Student: The target is an antibiotic biosynthesis monooxygenase from a Myxococcales bacterium: MSTTNHHVQVIARLQVQPDKVEPMLDLMTRLSESSKAAPGNVRFDVLQCDGDPTAFVTHETWANAAAADAHMGSGYVGQALAALGTMLAAEPAIVRYTQIA

The starting nanobody is: QVQLQESGGGSVQPGGSLTLSCAASGYTSTIAKMGWFRQAPGKENEGVAAIGGVLGTTTYADSVKGRFTISRDNAKDTVYLRMNSLKPEDTAIYYCASKRLGRSPGEEYDYWGQGTQVTVSS

Predicted starting complex, target first:
């Protein structure tokens, strides 16, 4: 039986205000917990830039587009986006990718 | 799904002002940005102004900078386009559109309103 890989990769780039780094660490920890428990989540990694503690990236893998869509529309993401609205220094960049290598 | 409803169009003389509204309903928590587009008779659809869904960062077409202001009422999921110093070349059908979070920067807007006519008589 052959299996088609329709995994969706998502990278979010997030930049917080300098005085919001600690709240951001807390927020990202809670978001990661909820996201990893969500149906279809394969990966949810949160990274902080070594040279810039205000810069964060998520690397997410979802089983399919429906799972990624459900995650993005969930209550827990909505709550996270609301909190980020008081913390971000720039609009978030959340983009989907296809893995090629 | 997101539904968009424009209002506030009409006829004005050159130099006049109008404010357009766009009310969003439905699945609005995922809106990455909203924008206004316009299409004049015989012309291509063009972007006029956009506003970011989280911080409200604004961008404008060069042809409207200094004359048009986009703003957002987060509590009502409503976006406004205040148009001042209107010119005959601003005559067009104006469309509200929204783009969902998780889309690529180059992808089209996902949801569109039905449009509202703005006419600036010469």
């Amino acid at each position: 039986m052959s299996t088609t890989n329709h995994h969706v990769q998502v990278i979010a780039r997030l930049q917080v205000q300098p005085d919001k780094v600690e709240p951001m660490l807390d927020l990202m920890t809670r978001l990661s917990e909820s996201s990893k428990a969500a149906p279809g989540n394969v990966r949810f990694d949160v990274l902080q830039c070594d040279g810039d503690p205000t810069a964060f990236v998520t690397h997410e893998t979802w089983a399919n587009a429906a799972a990624a869509d459900a995650h993005m529309g969930s209550g827990y993401v909505g709550q996270a986006l609301a909190a980020l609205g008081t913390m971000l220094a720039a609009e978030p960049a959340i983009v989907r990718y296809t893995q090629i290598a | 799904q997101v539904q968009l409803q424009e209002s506030g169009g009409g006829s004005v003389q050159p130099g006049g002002s109008l404010t357009l509204s766009c009310a969003a309903s439905g699945y609005t928590s995922t809106i990455a940005k909203m924008g206004w587009f316009r299409q004049a008779p015989g012309k291509e659809n063009e972007g006029v102004a956009a506003i970011g869904g989280v911080l409200g960062t604004t961008t404008y077409a060069d042809s409207v900078k200094g004359r048009f202001t986009i703003s957002r009422d987060n509590a009502k999921d409503t976006v406004y386009l205040r148009m001042n110093s209107l010119k005959p070349e601003d005559t067009a059908i104006y469309y509200c559109a929204s783009k969902r979070l998780g889309r690529s920067p180059g992808e089209e807007y996902d949801y569109w309103g039905q449009g509202t006519q703005v006419t600036v008589s010469s």

Where do they meet?

Tutor: CDR2 lies against the target's Leu88 to Pro92 loop, while CDR1 and CDR3 reach helical Met72, and CDR3 also meets strand residues Ile94 and Arg96. Numbering is sequential, not an antibody scheme. Edited residues are the binder's, and their partners the target's. Every structure and outcome here is predicted, not measured.

Student: The first step changes Gly56 to Leu and Gly102 to Leu. Their backbones hydrogen-bond to Glu91 and to Ile94 and Arg96, respectively.

Tutor: The pair is predicted to be tolerated, without gain, so the start remains the reference, our best so far. Leu102 packs against Val10, Met72 and the strand, but lost hydrogen bonds may offset that.

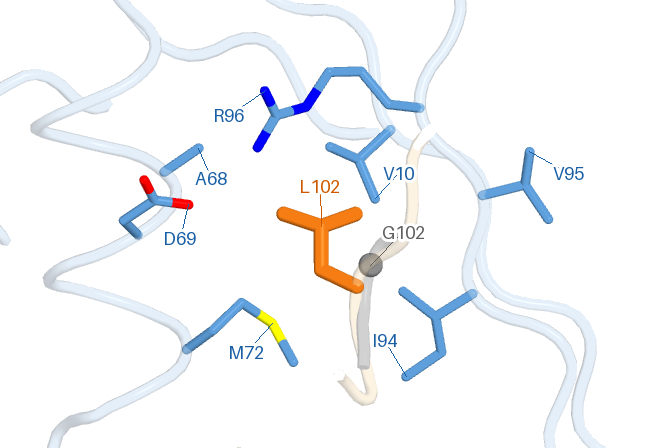
Gly102 to Leu near Val10, Met72 and Ile94, with old side chains gray, new ones orange and target residues blue. The close-ups each come from a single predicted structure, whose polar contacts are dashed; the discussion ignores those that don't recur across predictions.

Student: What about Tyr27 to Leu and Leu55 to Glu? Tyr27 has no steady partner; Leu55 packs against Gly85, Leu88, Ala90 and Glu91.

Tutor: That is computed to be unfavorable, with no reliable placement. A carboxylate probably suits neither those nonpolar residues nor acidic Glu91.

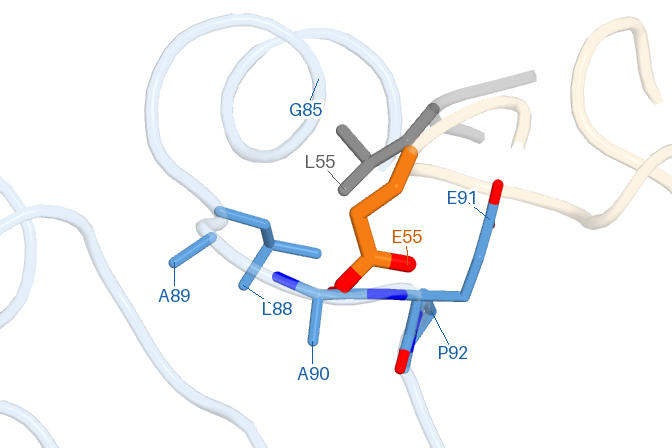
Leu55 to Glu, overlaid on the reference pose near Leu88 and Glu91.

Student: And Leu55 to Pro, with Ser104 to Pro? Ser104 grazes Val95.

Tutor: They are predicted to destabilize the complex, leaving the pose uncertain. Proline lacks an amide hydrogen, which could break position 55's backbone bond to Glu91.

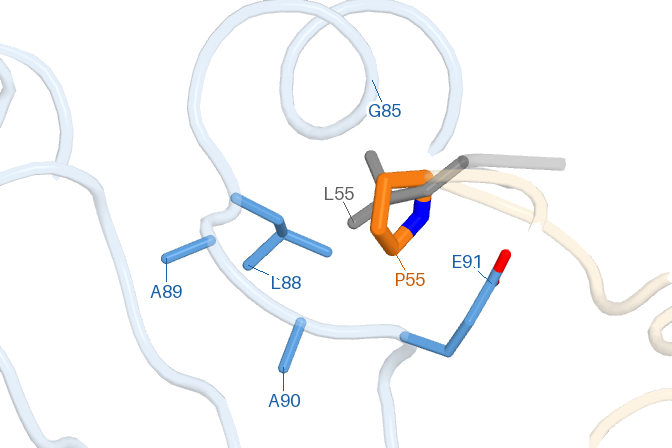
Leu55 to Pro, overlaid on the reference pose near Leu88 and Glu91.

Student: Next come Gly53 to Asn and Thr57 to Tyr. Gly53 brushes Glu91, while Thr57 hydrogen-bonds to it.

Tutor: These are predicted to be damaging. No dependable pose emerges; the larger side chains may crowd the loop.

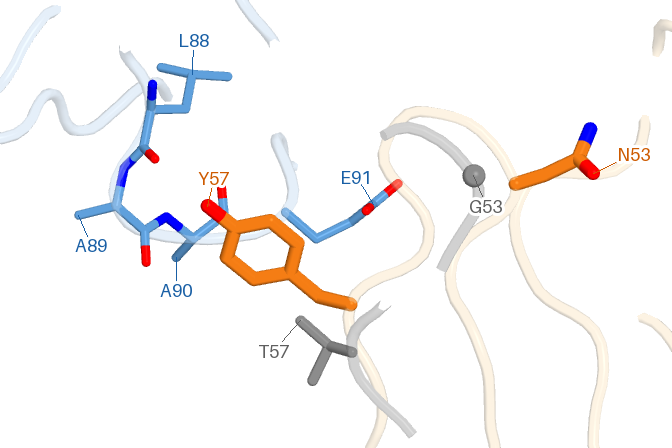
Thr57 to Tyr and Gly53 to Asn near Ala90 and Glu91.

Student: How about Gly53 to Asp and Leu101 to Ile? Leu101 rests on Met72, Leu81 and Ile94.

Tutor: The combination is computed to be unfavorable, without a settled pose. Asp53 might repel Glu91, or isoleucine might fit poorly.

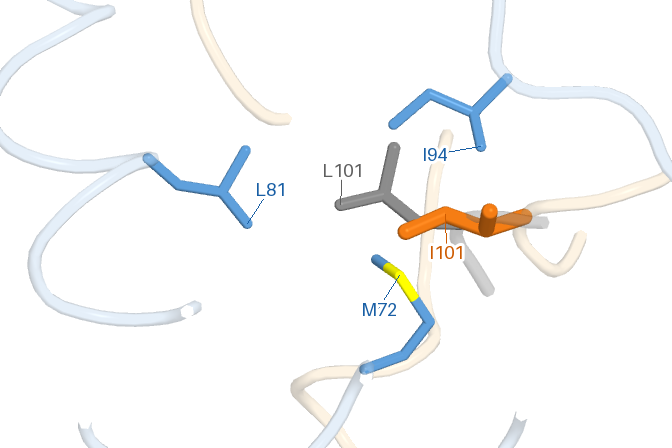
Leu101 to Ile near Met72, Leu81 and Ile94.

Student: Tyr27 to Gln and Thr57 to Pro, replacing an unpartnered residue and one bonded to Glu91?

Tutor: This is predicted to be tolerated, and the reference stays. Pro57 loses its hydrogen bonds, but new ones from Gln27 to Gly73 and the binder's Gly53 to Glu91 may compensate.

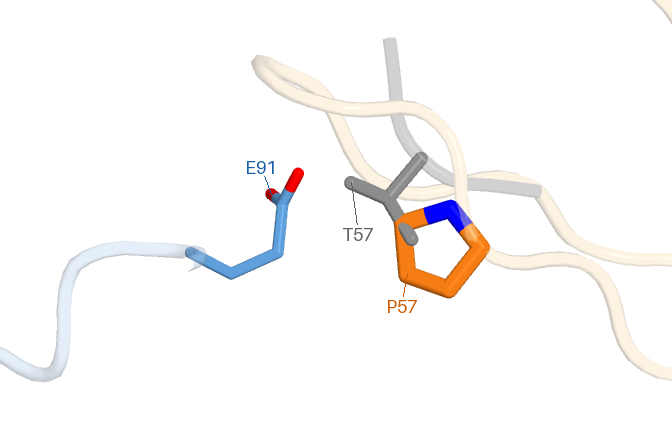
Thr57 to Pro beside Glu91.

Student: Now Leu55 to Ile, at the Leu88 patch, and Gly102 to Asp, whose backbone holds the strand.

Tutor: Together they are predicted to stabilize the complex and become the reference. Ile55 keeps leucine's contacts. Asp102 forms a salt bridge with Arg96, despite nearby Asp69. Either edit could be responsible.

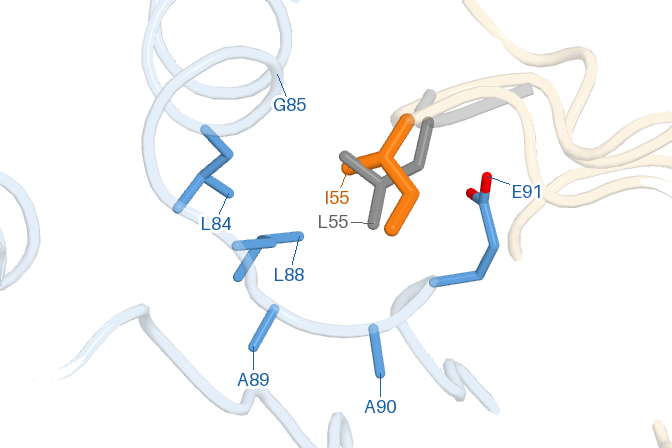
Leu55 to Ile near Gly85, Leu88 and Glu91.

Student: Then Val54 to Leu and Leu101 to Phe? Val54 touches Leu84 and Pro92; Leu101 touches Met72, Leu81 and Ile94.

Tutor: That step is computed to be unfavorable. Leu54 trades Leu84 for Leu81, and binder positions 30, 101 and 102 all lose Met72, suggesting a shifted fit.

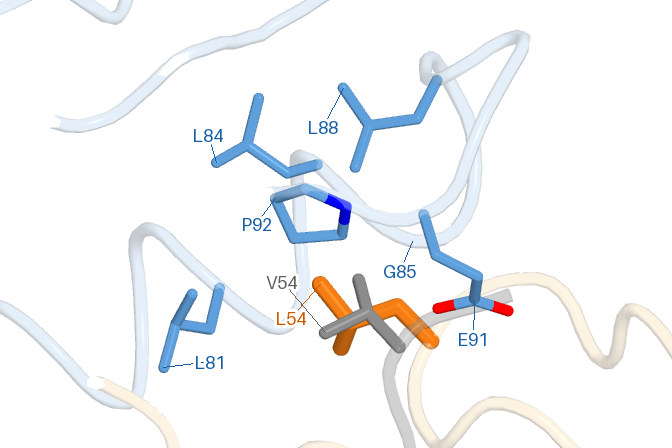
Val54 to Leu near Leu81, Leu84 and Pro92.

Student: What of Gly53 to Thr, at the edge of Glu91, and Leu101 to Tyr, at that same Met72 patch?

Tutor: They are predicted to be advantageous, and both carry forward. Thr53 still only grazes Glu91. Tyr101 spans Met72, Pro92 and Ile94, so its broad ring plausibly helps, though it is not tested alone.

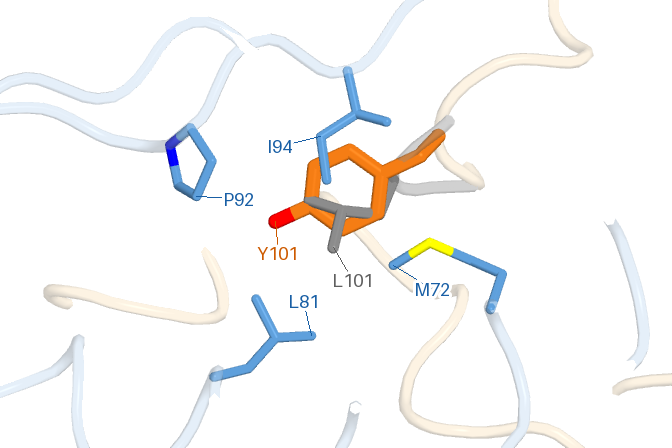
Leu101 to Tyr near Met72, Pro92 and Ile94.

Student: Ser29 hydrogen-bonds to Met72's backbone. Suppose we change Ser29 to Tyr and that Tyr101 to Asp?

Tutor: This is predicted to be severely damaging, with no trustworthy pose. A small charged residue probably cannot replace a ring on nonpolar surface.

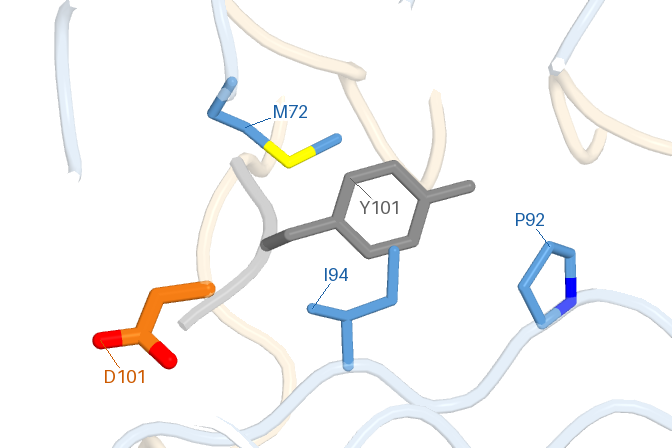
Tyr101 to Asp, overlaid on the reference pose near Met72, Pro92 and Ile94.

Student: Val54 to Ile and Thr57 to Val? They lie against Leu84 and Pro92, and against Glu91, respectively.

Tutor: The result is computed to be unfavorable. The contacts persist and Ile54 adds Leu81, so they do not explain it.

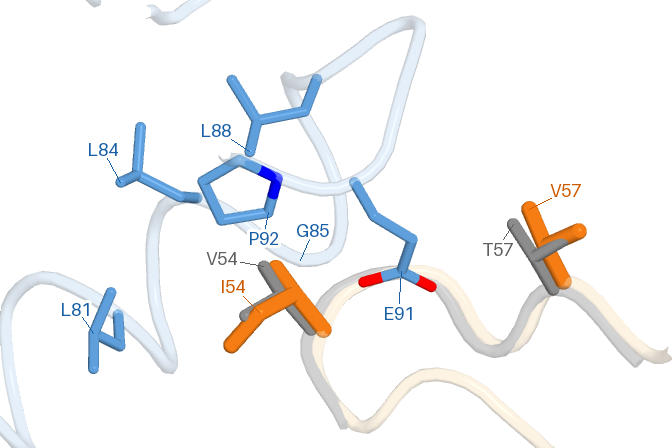
Val54 to Ile and Thr57 to Val near Leu81, Leu84 and Glu91.

Student: Consider Ile55 to Ser and Gly56 to Tyr. Both backbones bond to Glu91, and Ile55 covers Leu88.

Tutor: They are predicted to destabilize the complex sharply, and placement becomes unreliable. Serine likely sacrifices packing, while tyrosine may strain the turn.

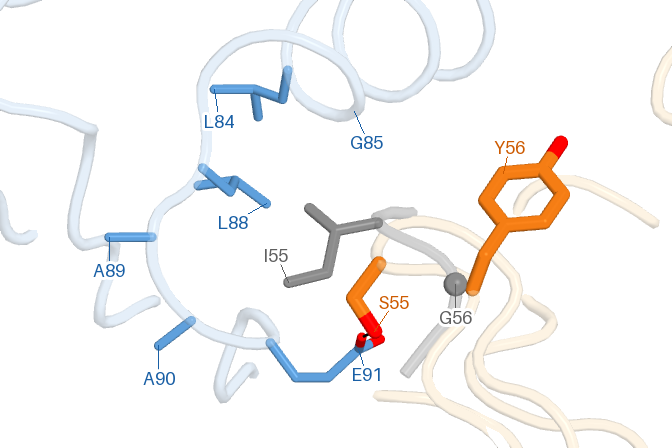
Ile55 to Ser and Gly56 to Tyr near Leu88 and Glu91.

Student: And Asp102 to Leu with Ser104 to Pro? Asp102 pairs with Arg96 and bonds to Ile94's backbone; Ser104 has no steady contact.

Tutor: The pair is computed to be favorable and becomes the reference. Leu102 keeps the backbone bond and packs against Val10, Ala68, Met72 and Ile94. That burial may outweigh losing salt bridges, including the binder's Arg100 with Asp69. Pro104 has no steady partner but might stiffen CDR3.

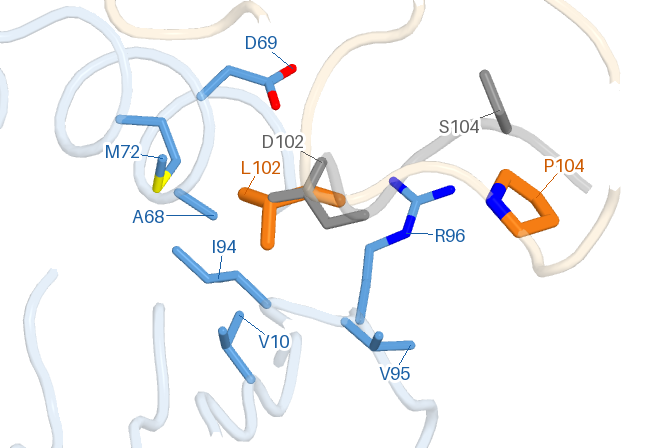
Asp102 to Leu and Ser104 to Pro near Val10, Ala68, Met72 and Ile94.

Student: What if we change Ile55 to Leu, on the Leu88 patch, and Leu102 to Ile, in that Val10 patch?

Tutor: That is predicted to be highly damaging. Leu55 keeps the same partners, but Ile102 loses Ala68 and Ile94, backbone bond included. Branching near the backbone may hinder strand pairing.

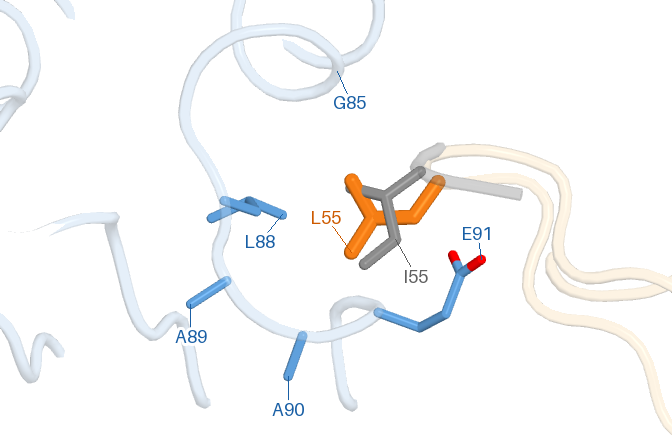
Ile55 to Leu near Leu88 and Glu91.

Student: Ser29 to Tyr and Thr30 to Glu, both currently touching Met72?

Tutor: These are computed to be unfavorable. Tyr29 packs against Met72 and Gly73 but loses the hydrogen bond. Glu30 approaches Asp69, probably with repulsion, and the binder's Leu102 loses Ala68 and Met72.

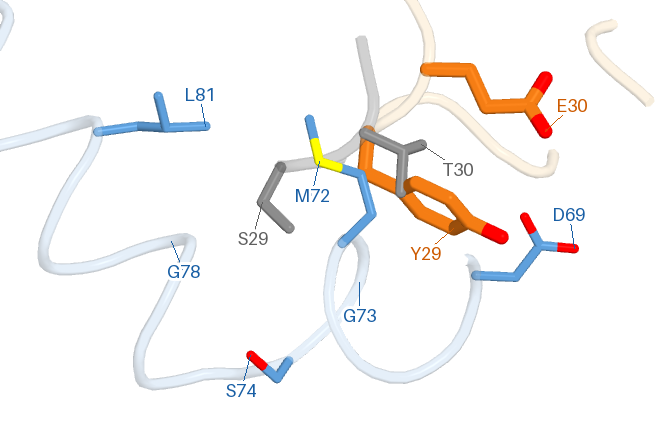
Ser29 to Tyr and Thr30 to Glu near Asp69, Met72 and Gly73.

Student: Gly52 skims Glu91, and Val54 bonds to it through its backbone. How do Gly52 to His and Val54 to Met fare?

Tutor: They are predicted to destabilize the complex greatly. His52 presses on Glu91 and Met54 reaches more leucines, but that backbone bond disappears, as does binder Ser29's bond to Met72. Added bulk may displace the loops.

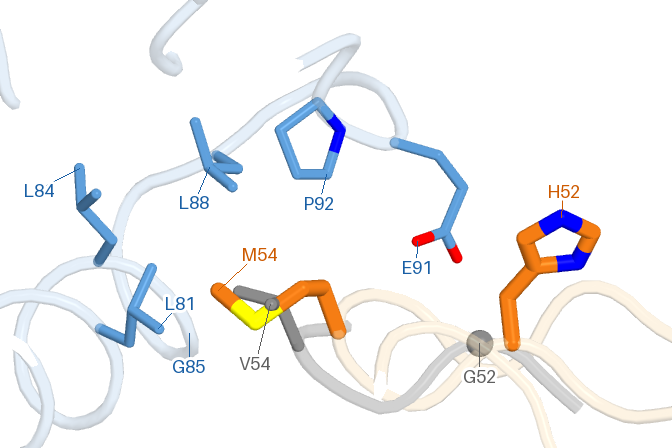
Val54 to Met and Gly52 to His near Leu81, Leu88 and Glu91.

Student: Ser29 to Gly and Leu102 to Thr, where serine bonds to Met72 and leucine covers Val10 and Ile94?

Tutor: This is computed to be unfavorable. Both lose their hydrogen bonds, and Thr102 packs only against Arg96, likely leaving the nonpolar patch uncovered.

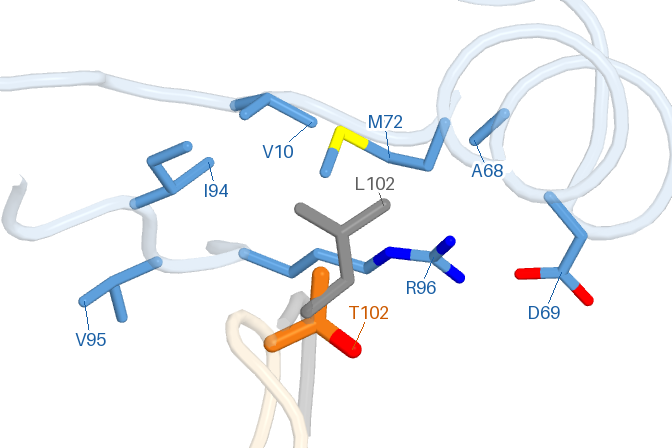
Leu102 to Thr near Val10, Ile94 and Arg96.

Student: And Ile55 to Leu, against Leu88, with Tyr101 to Phe, against Met72, Pro92 and Ile94?

Tutor: The step is predicted to be strongly damaging. All those contacts survive and Phe101 adds Leu81, so the cause is unclear. Both steps restoring Leu55 fare very poorly, hinting that isoleucine matters, though neither isolates it.

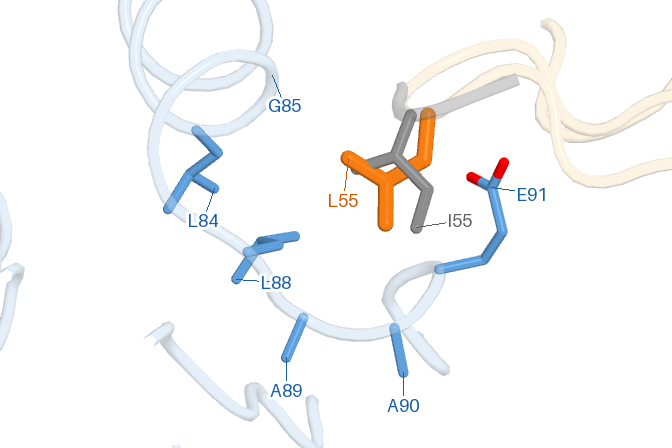
Ile55 to Leu near Leu84, Leu88 and Glu91.

Student: Which design is best overall?

Tutor: The one carrying Thr53, Ile55, Tyr101, Leu102 and Pro104. It is computed to be far more favorable than the start, with moderate confidence in its interface: QVQLQESGGGSVQPGGSLTLSCAASGYTSTIAKMGWFRQAPGKENEGVAAIGTVIGTTTYADSVKGRFTISRDNAKDTVYLRMNSLKPEDTAIYYCASKRYLRPPGEEYDYWGQGTQVTVSS

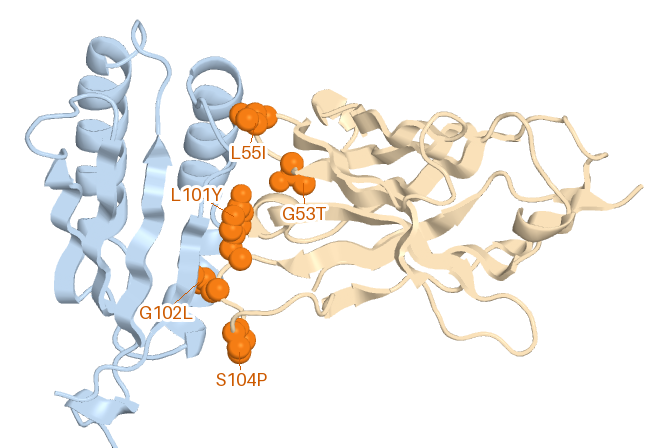
The final complex, target pale blue and binder pale orange, with changed side chains as orange spheres.

Student: So what does this target want?

Tutor: The predictions favor a CDR2 whose backbone at 54 to 57 hydrogen-bonds to Glu91, with compact Val54 against Leu84 and Pro92, and Ile55 against Leu88. In CDR3, they favor Tyr101 across Met72, Pro92 and Ile94, and Leu102 covering Val10 and Ala68 while pairing with Ile94's backbone. Small, polar Ser29 and Thr30 hold Met72.

They disfavor acids at binder positions 30, 55 and 101, serine or proline at 55, larger residues at 54, and isoleucine or threonine at 102. Since the edits come in pairs, each preference is an inference.